Side-chain edits in a minibinder against an FHA domain-containing protein

The surface this binder covers is a stretch of beta strands bordered by loops and short helical segments, where hydrophobic side chains lie among acidic ones. It belongs to an FHA domain-containing protein from Eubacteriales. The binder, a 72-residue minibinder, meets it with an N-terminal loop, helix 1 and helix 3.

Target sequence: MNIDIVKTKEYYNSLSSDMLCDCDYCKLYYVKSRKEFPKLALWLDKYGVDIEKPFEVISLEPDDNGMLDYIGVQYIVFGNFKNDNSYYVGDFNIKIADSHPDTGISEEHFVLEVIPRSSMKLYIKG

Starting binder sequence: PAYPGYHSQEFRDKLRSFIRWLRKEVKKAKNRSEAEKIIRKNLGEFLAKYVDEVPPDTLAAYFRIFFRRLLQ

In silico complex, binder last:
Amino acid sequence: MNIDIVKTKEYYNSLSSDMLCDCDYCKLYYVKSRKEFPKLALWLDKYGVDIEKPFEVISLEPDDNGMLDYIGVQYIVFGNFKNDNSYYVGDFNIKIADSHPDTGISEEHFVLEVIPRSSMKLYIKG
Amino acid sequence: PAYPGYHSQEFRDKLRSFIRWLRKEVKKAKNRSEAEKIIRKNLGEFLAKYVDEVPPDTLAAYFRIFFRRLLQ
């Protein structure tokens, strides 16, 4: 990976709350992901990516215990990625997304896809 | 989704309910090949209903992510 950490950090710092999705399950991820997934948060922080500002968040419905299962999360990163390898960060597999919504970004960038190896769950109440 | 180009709570709620049903149908499959056919048909038809209101690349991403999860 050849990541432009400075530009990536500037991009995330420029994102305001009104630019993020306002659905309940996305907001839950924004509020709780940093504390619940600290290894992932630290890894992303190293490259200037704010775990709380994903480009896309996909979840299932809550289970009977009020746990919401997130099955895929995507993050914008500035720079280039010459290898199509996957990485493991704790319980997460990280790779370049095979497909993603149009980012609207003209500068050189790519999209990371974070997939839980077993589970990525957040408690809805609390 | 995390950006303002597309925000439909109703669509996401309908999709999640549909995926709950589809997971049950996939579990009835006798093998992986049958499961893949069930997913491609039903998930493809569901998402196709939204081509006029959901960006195509978003629909494609949802298809790939849910397809992978449903086969796990």
């Amino acid at each position: 990976m050849n990541i432009d950490i400075v530009k990536t950090k500037e991009y995330y710092n420029s994102l305001s709350s009104d630019m993020l999705c306002d659905c309940d399950y996305c907001k839950l991820y924004y509020v709780k992901s940093r504390k619940e997934f600290p290894k992932l948060a630290l890894w992303l922080d190293k490259y200037g990516v704010d775990i709380e500002k994903p480009f896309e968040v996909i979840s299932l419905e809550p289970d009977d215990n009020g746990m919401l299962d997130y099955i895929g999360v995507q993050y914008i990163v500035f720079g280039n990625f010459k290898n199509d390898n996957s990485y493991y960060v704790g319980d997460f597999n990280i790779k370049i997304a095979d497909s993603h919504p149009d980012t609207g970004i003209s500068e050189e960038h790519f999209v990371l896809e974070v997939i839980p190896r077993s589970s990525m769950k957040l408690y809805i109440k609390g | 989704p995390a950006y303002p180009g597309y925000h439909s709570q109703e669509f996401r709620d309908k999709l999640r309910s549909f995926i709950r049903w589809l997971r049950k149908e996939v579990k009835k499959a006798k093998n992986r090949s049958e499961a893949e056919k069930i997913i491609r048909k039903n998930l493809g038809e569901f998402l196709a209903k939204y081509v006029d209101e959901v960006p195509p690349d978003t629909l494609a991403a949802y298809f790939r992510i849910f397809f992978r999860r449903l086969l796990q």

All structures and outcomes here are computed, not measured, and real binding may differ. Each trial edits the running best, initially the starting design, and is compared with it.

Problem: What does R69Y, in binder helix 3, do?

Solution: Computed binding goes up sharply, and this variant becomes the running best. The arginine forms a salt bridge with target D69 and rests against target I71. Tyrosine gives up the salt bridge but lies against both L60 and I71 of the target, suggesting that this hydrophobic patch rewards an aromatic ring more than a charge pair at its edge.

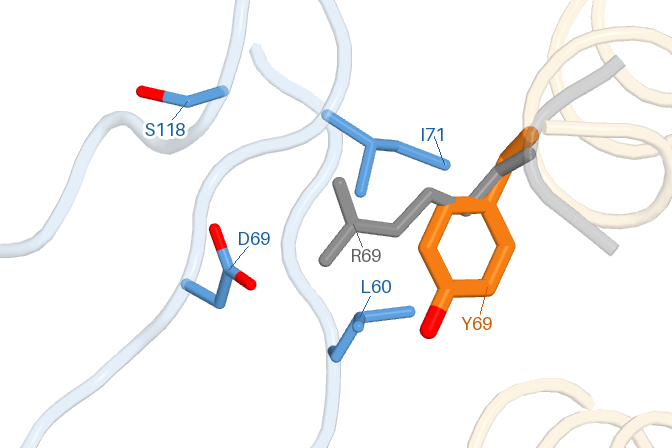
R69Y near target L60, D69 and I71, with the old side chain gray, the new one orange and target residues blue. Throughout, dashed lines are the polar contacts of just the one model drawn; the text counts only contacts that most of the models share.

Problem: How does Y69Q fare at the same position?

Solution: It is predicted to bind far worse, so tyrosine stays. Glutamine still reaches target I71 but loses target L60. A smaller, polar side chain probably covers these hydrophobic residues less well than the ring.

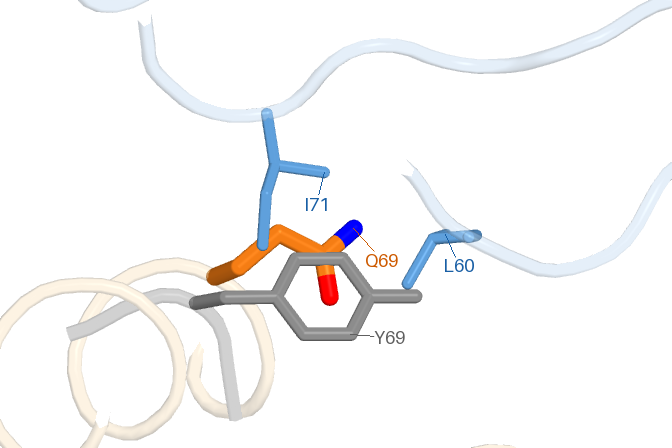
Y69Q beside target L60 and I71.

Problem: What follows from Y62W, which enlarges an aromatic side chain in helix 3?

Solution: The variant comes out far behind in the prediction and is dropped. Like tyrosine, tryptophan hydrogen-bonds to target E56 and touches target I58, but it no longer nestles against E56. The larger ring may fit poorly here, despite new hydrogen bonds from binder Q9 and S17.

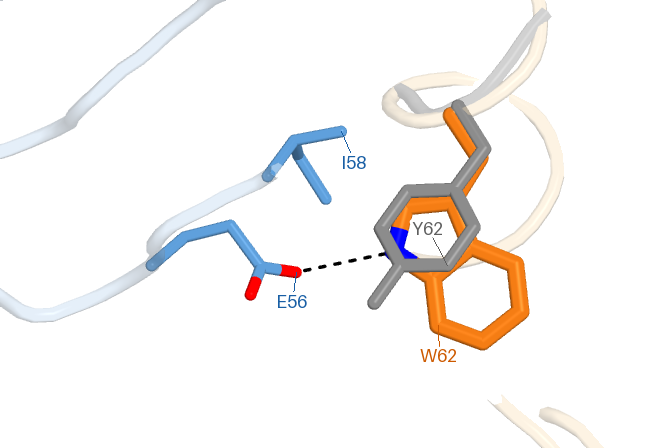
Y62W beside target E56 and I58.

Problem: What happens when P1G and P4R replace two prolines in the N-terminal loop?

Solution: Computed binding stays about level, and neither edit is kept. Binder position 1 trades contact with target T103 for backbone-mediated hydrogen bonds to target E56 and V57. Position 4 leaves target C21 without finding a stable partner, and binder R12 loses its salt bridge to target E56. Gains and losses may cancel.

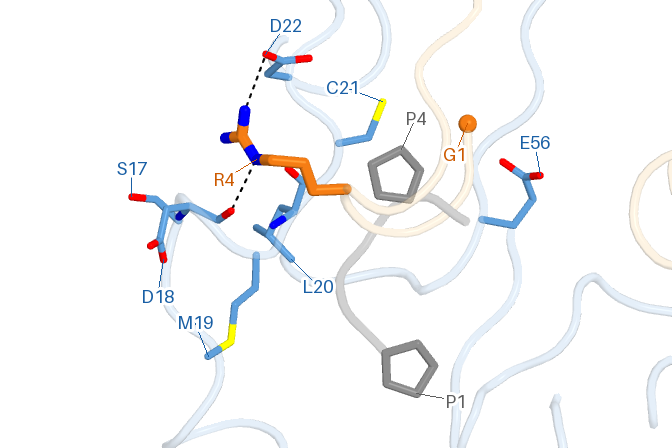
P1G and P4R near target C21, D22 and E56, with the old binder laid onto the new pose.

Problem: How does P1M in the loop fare together with F66D in helix 3?

Solution: This is expected to be a much weaker binder, and it is set aside. The prediction cannot place it reliably, so its contacts are unknown. Binder P1 originally touches target T103, and F66 sits against target I58 and I71. A negative charge beside those isoleucines is a plausible cause, but the edits are not separated.

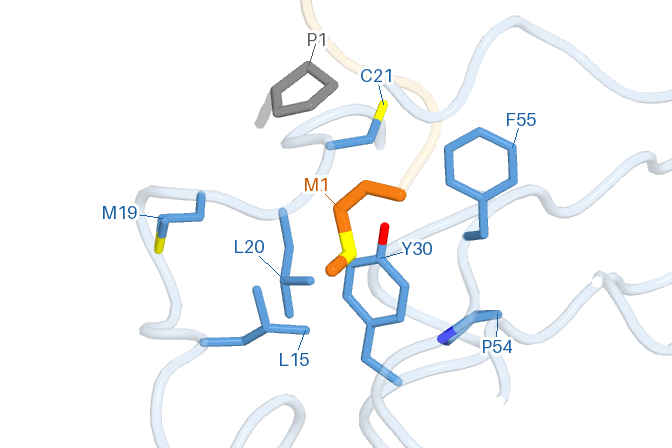
P1M near target L15, M19, L20 and F55, with the variant laid onto the earlier design's pose.

Problem: What does P4R do alone?

Solution: Predicted binding is essentially unchanged, and proline stays. In place of the contact with target C21, arginine makes a salt bridge to target D22 and hydrogen bonds involving the backbone of target D18 and M19. Binder R12 again loses its salt bridge to target E56. Polar contacts like these compete with water and may bring little net gain.

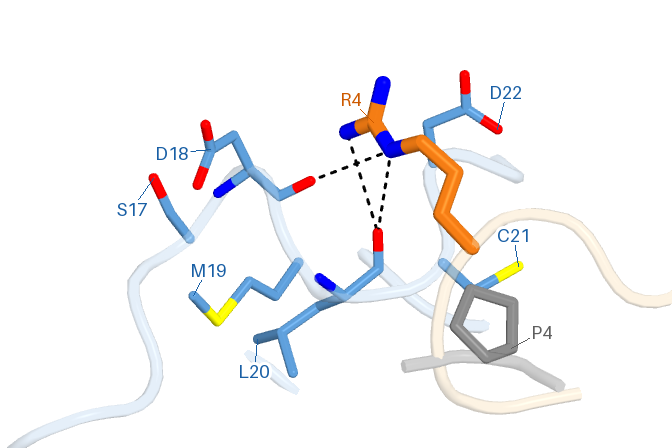
P4R near target D18, M19, C21 and D22, with the old binder laid onto the new pose.

Problem: What is the effect of R68A in helix 3?

Solution: Computed binding goes down steeply, so arginine is retained. It forms a salt bridge with target E113, hydrogen-bonds to the backbone of target I71 and lies along target I115. Alanine makes no lasting contact. Both reach and positive charge appear useful here.

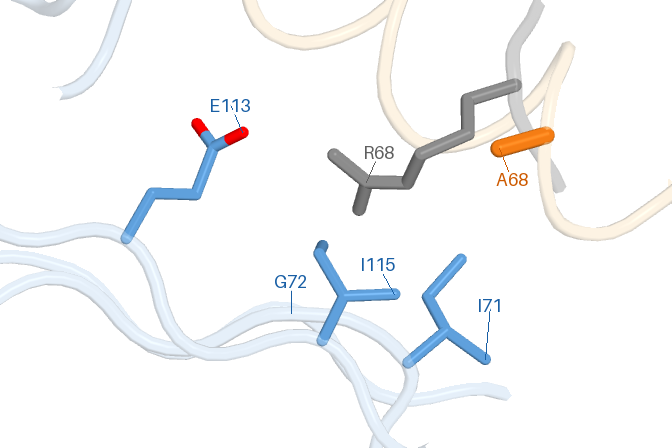
R68A beside target I71, E113 and I115.

Problem: What comes of pairing R16K in helix 1 with F66V in helix 3?

Solution: The pair falls far behind in the prediction and is discarded. Lysine lacks the arginine's hydrogen bonds to target S59, while valine loses target I58 and only grazes target I71. The binder also shifts on the target, and its R20 loses a salt bridge to target E61. Either edit could be responsible.

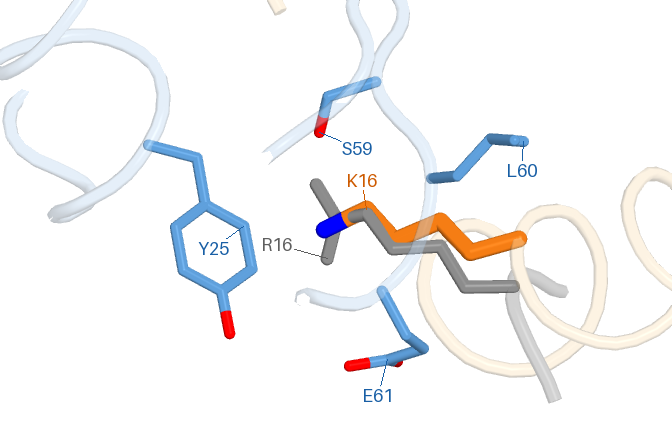
R16K beside target Y25, S59, L60 and E61.

Problem: How do S17K in helix 1 and D57W in helix 3 fare together?

Solution: The variant is predicted to bind much worse, and neither edit is kept. Lysine makes fuller contact with target E61 than serine does. Tryptophan stays against target P101 and removes a negative charge near target D102. These changes look harmless or helpful, so the contacts do not explain the result.

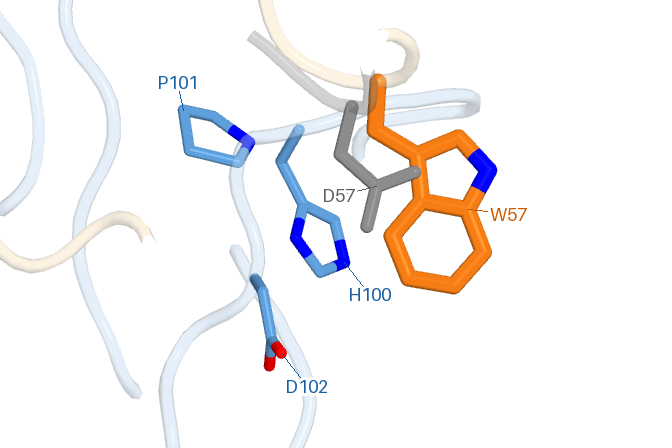
D57W beside target H100, P101 and D102.

Problem: What does R16K do by itself?

Solution: Computed binding drops a long way, and arginine stays. Lysine keeps contact with target L60 and E61 but loses target Y25 and S59, including the hydrogen bonds to the serine's side chain and backbone. Those losses may matter because nothing else in this variant steps in to replace them.

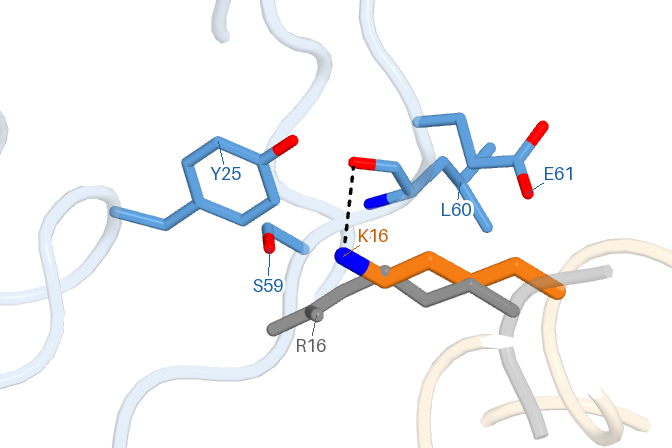
R16K with target Y25, S59, L60 and E61.

Problem: What happens with S17R in helix 1 and F66Y in helix 3?

Solution: The pair comes out ahead in the prediction, and both edits enter the running best. Arginine settles against target E61, which serine only brushes. Tyrosine preserves the ring's contacts with target I58 and I71 and adds a hydrogen bond to the backbone of target S59, as binder R16 gives up its bond to that backbone. Either edit, or both, may supply the gain.

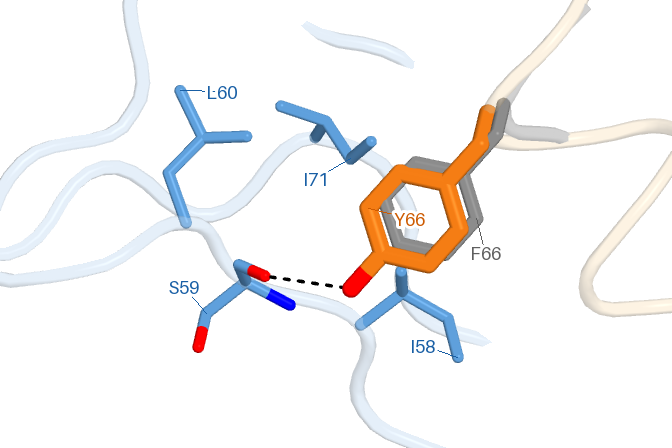
F66Y beside target I58, S59, L60 and I71.

Problem: How does the design respond to R16A in helix 1 with D57N in helix 3?

Solution: Computed binding holds about steady, and the running best stands. Alanine retains only target E61, while asparagine replaces a like-charge approach to target D102 with a hydrogen bond. That may offset the missing arginine. Alternatively, R16 may matter less here than in the lysine trials, since binder Y66 now bonds to target S59, and binder R12 and D13 take up target Y25.

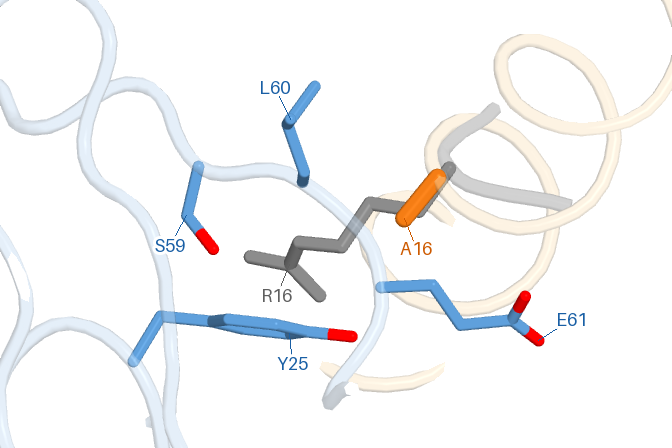
R16A beside target Y25, S59, L60 and E61.

Problem: What does Y6H do in the N-terminal loop?

Solution: The prediction is about even, so the edit is not carried forward. Histidine reaches target C21 and E56, where tyrosine has no consistent partner, but binder H7 lets go of C21. One loop residue seems to stand in for its neighbor.

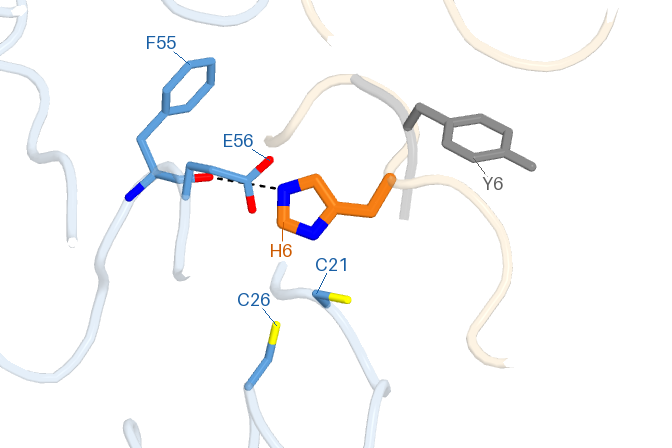
Y6H near target C21, C26, F55 and E56.

Problem: What results from D13L in helix 1 combined with R68A in helix 3?

Solution: The variant is expected to be a weaker binder and is dropped. Binder position 13 hardly meets the target with either side chain. Alanine at 68 again forfeits target I71, E113 and I115, the likelier cause given how R68A fares alone.

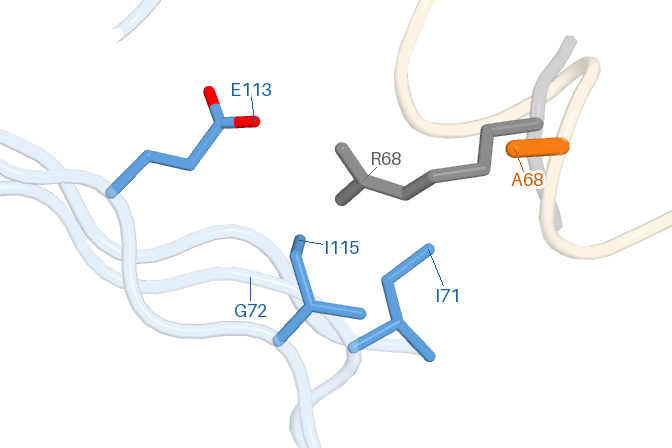
R68A with target I71, G72, E113 and I115.

Problem: How do A2R in the loop and I65Y in helix 3 perform?

Solution: Computed binding goes down, and neither is kept. Arginine adds a salt bridge to target D22. Tyrosine keeps target I58, leaves I71, spreads toward G72 and I115, and hydrogen-bonds to Q74 and E113, while binder R68 loses its salt bridge to target E113. The ring may disturb that pairing, although its effect is not isolated.

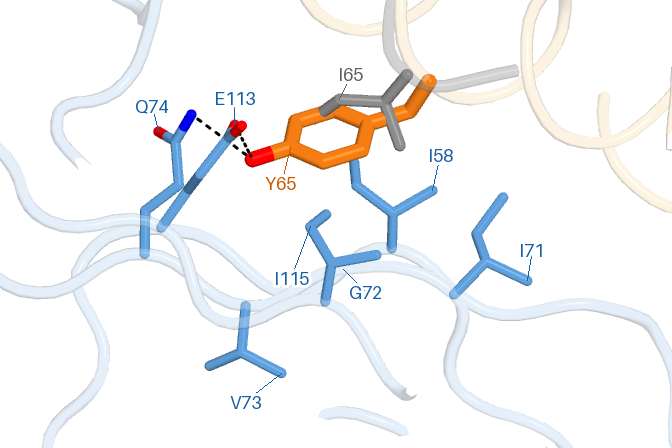
I65Y among target I58, I71, Q74, E113 and I115.

Problem: What about H7V in the loop with Q9K in helix 1?

Solution: The variant is predicted to bind about as well, and the running best is unchanged. Valine loses the histidine's contact with target C21. Lysine exchanges the glutamine's contact with target C23 and hydrogen bonds to target D24 for a salt bridge to D24. Overall the trade appears even.

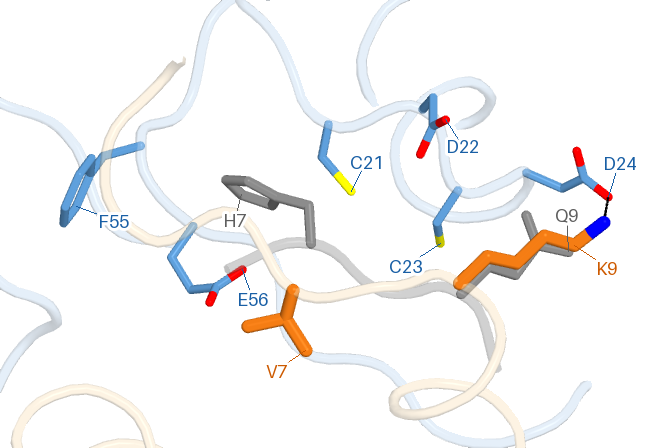
Q9K and H7V near target C21, C23 and D24.

Problem: What does a negative charge in the loop, A2D, do?

Solution: It makes no clear difference to computed binding and is not kept. Alanine only skims target M19, L20 and C21, and aspartate only skims M19. Probably neither engages enough to matter.

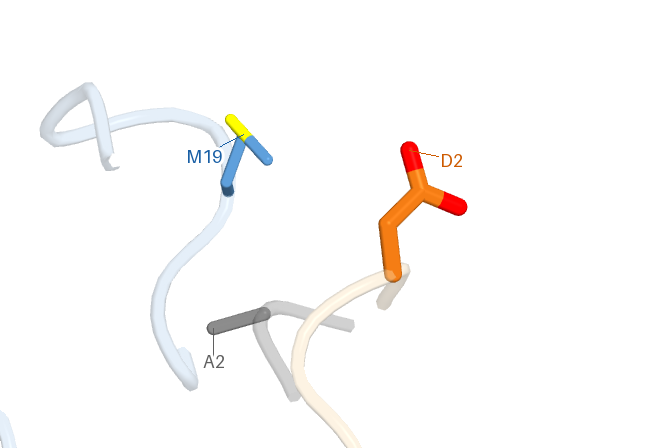
A2D beside target M19, with the old binder laid onto the new pose.

Problem: What follows from A2Y in the loop and D57V in helix 3?

Solution: The pair comes out level in the prediction and is left aside. Tyrosine reaches into a largely hydrophobic patch that includes target Y11, L15, L20 and F55, and hydrogen-bonds to the backbone of target K53. Valine touches target P101 and D102 without charge repulsion. The contacts do not explain why no gain follows.

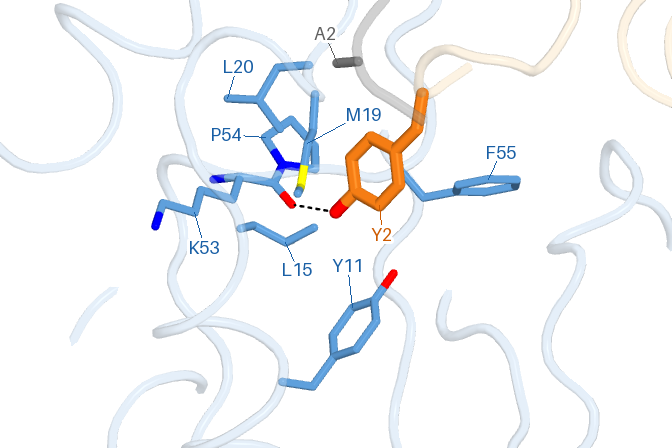
A2Y among target Y11, L15, L20, K53 and F55.

Problem: How do A2L and H7A, both in the loop, fare?

Solution: The variant is predicted to bind better and becomes the running best. Leucine tucks against target L15, M19, L20 and F55, and its backbone hydrogen-bonds to that of F55. Alanine at 7 gives up target C21, which binder Y6 picks up. Leucine may suit this patch better than the bulkier tyrosine, but each comes with another edit, so the credit cannot be assigned.

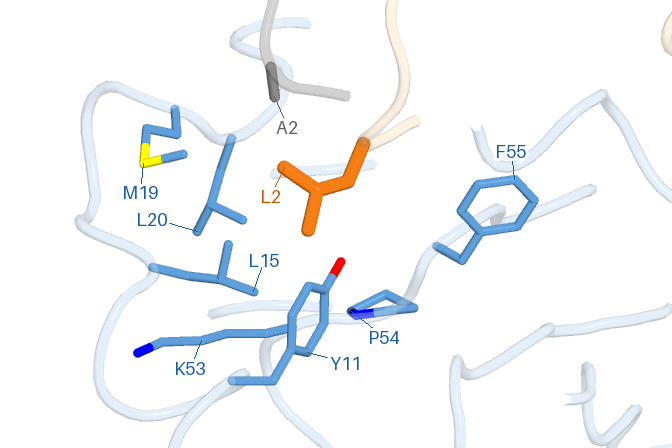
A2L among target L15, M19, L20 and F55, with the old binder laid onto the new pose.

The best design overall carries A2L, H7A, S17R, F66Y and R69Y. It is expected to be a far stronger binder than the starting design, and its interface is predicted with confidence.

Final binder sequence: PLYPGYASQEFRDKLRRFIRWLRKEVKKAKNRSEAEKIIRKNLGEFLAKYVDEVPPDTLAAYFRIYFRYLLQ

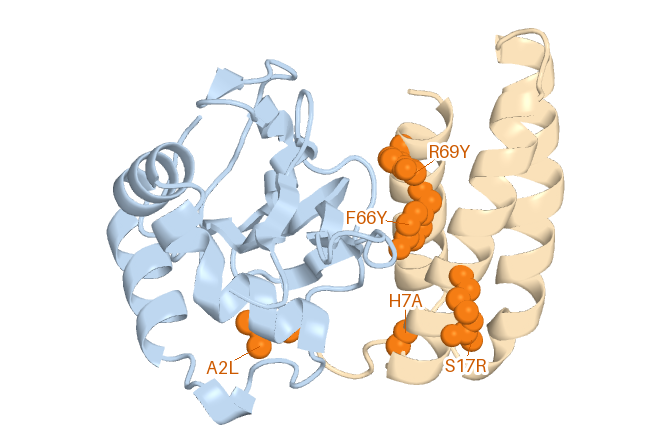
The final complex, with the target pale blue, the binder pale orange and side chains that differ from the start as orange spheres.

The predictions favor a binder whose helix 3 covers target I58, L60 and I71 with hydrophobic side chains while bonding to the polar groups around them. On the binder, that means tyrosine at 62 and 69, an aromatic ring at 66 (tyrosine can also reach the backbone of target S59), isoleucine at 65, and arginine at 68 to pair with target E113. Helix 1 in the best design presents arginines at 16, 17 and 20 to target E61, though the need for R16 seems to depend on the rest of the design. The binder's loop tolerates many edits, and its best version places leucine at 2 against target L15, M19, L20 and F55.

The predictions disfavor tryptophan at binder position 62, glutamine or arginine at 69, alanine at 68 and, at least alongside F66, lysine at 16. Paired edits also cast doubt on a small or acidic residue at 66, tyrosine at 65, and lysine at 17 combined with tryptophan at 57. Extra salt bridges at the rim bring no clear predicted gain, so the priority is a close fit over the target's hydrophobic center.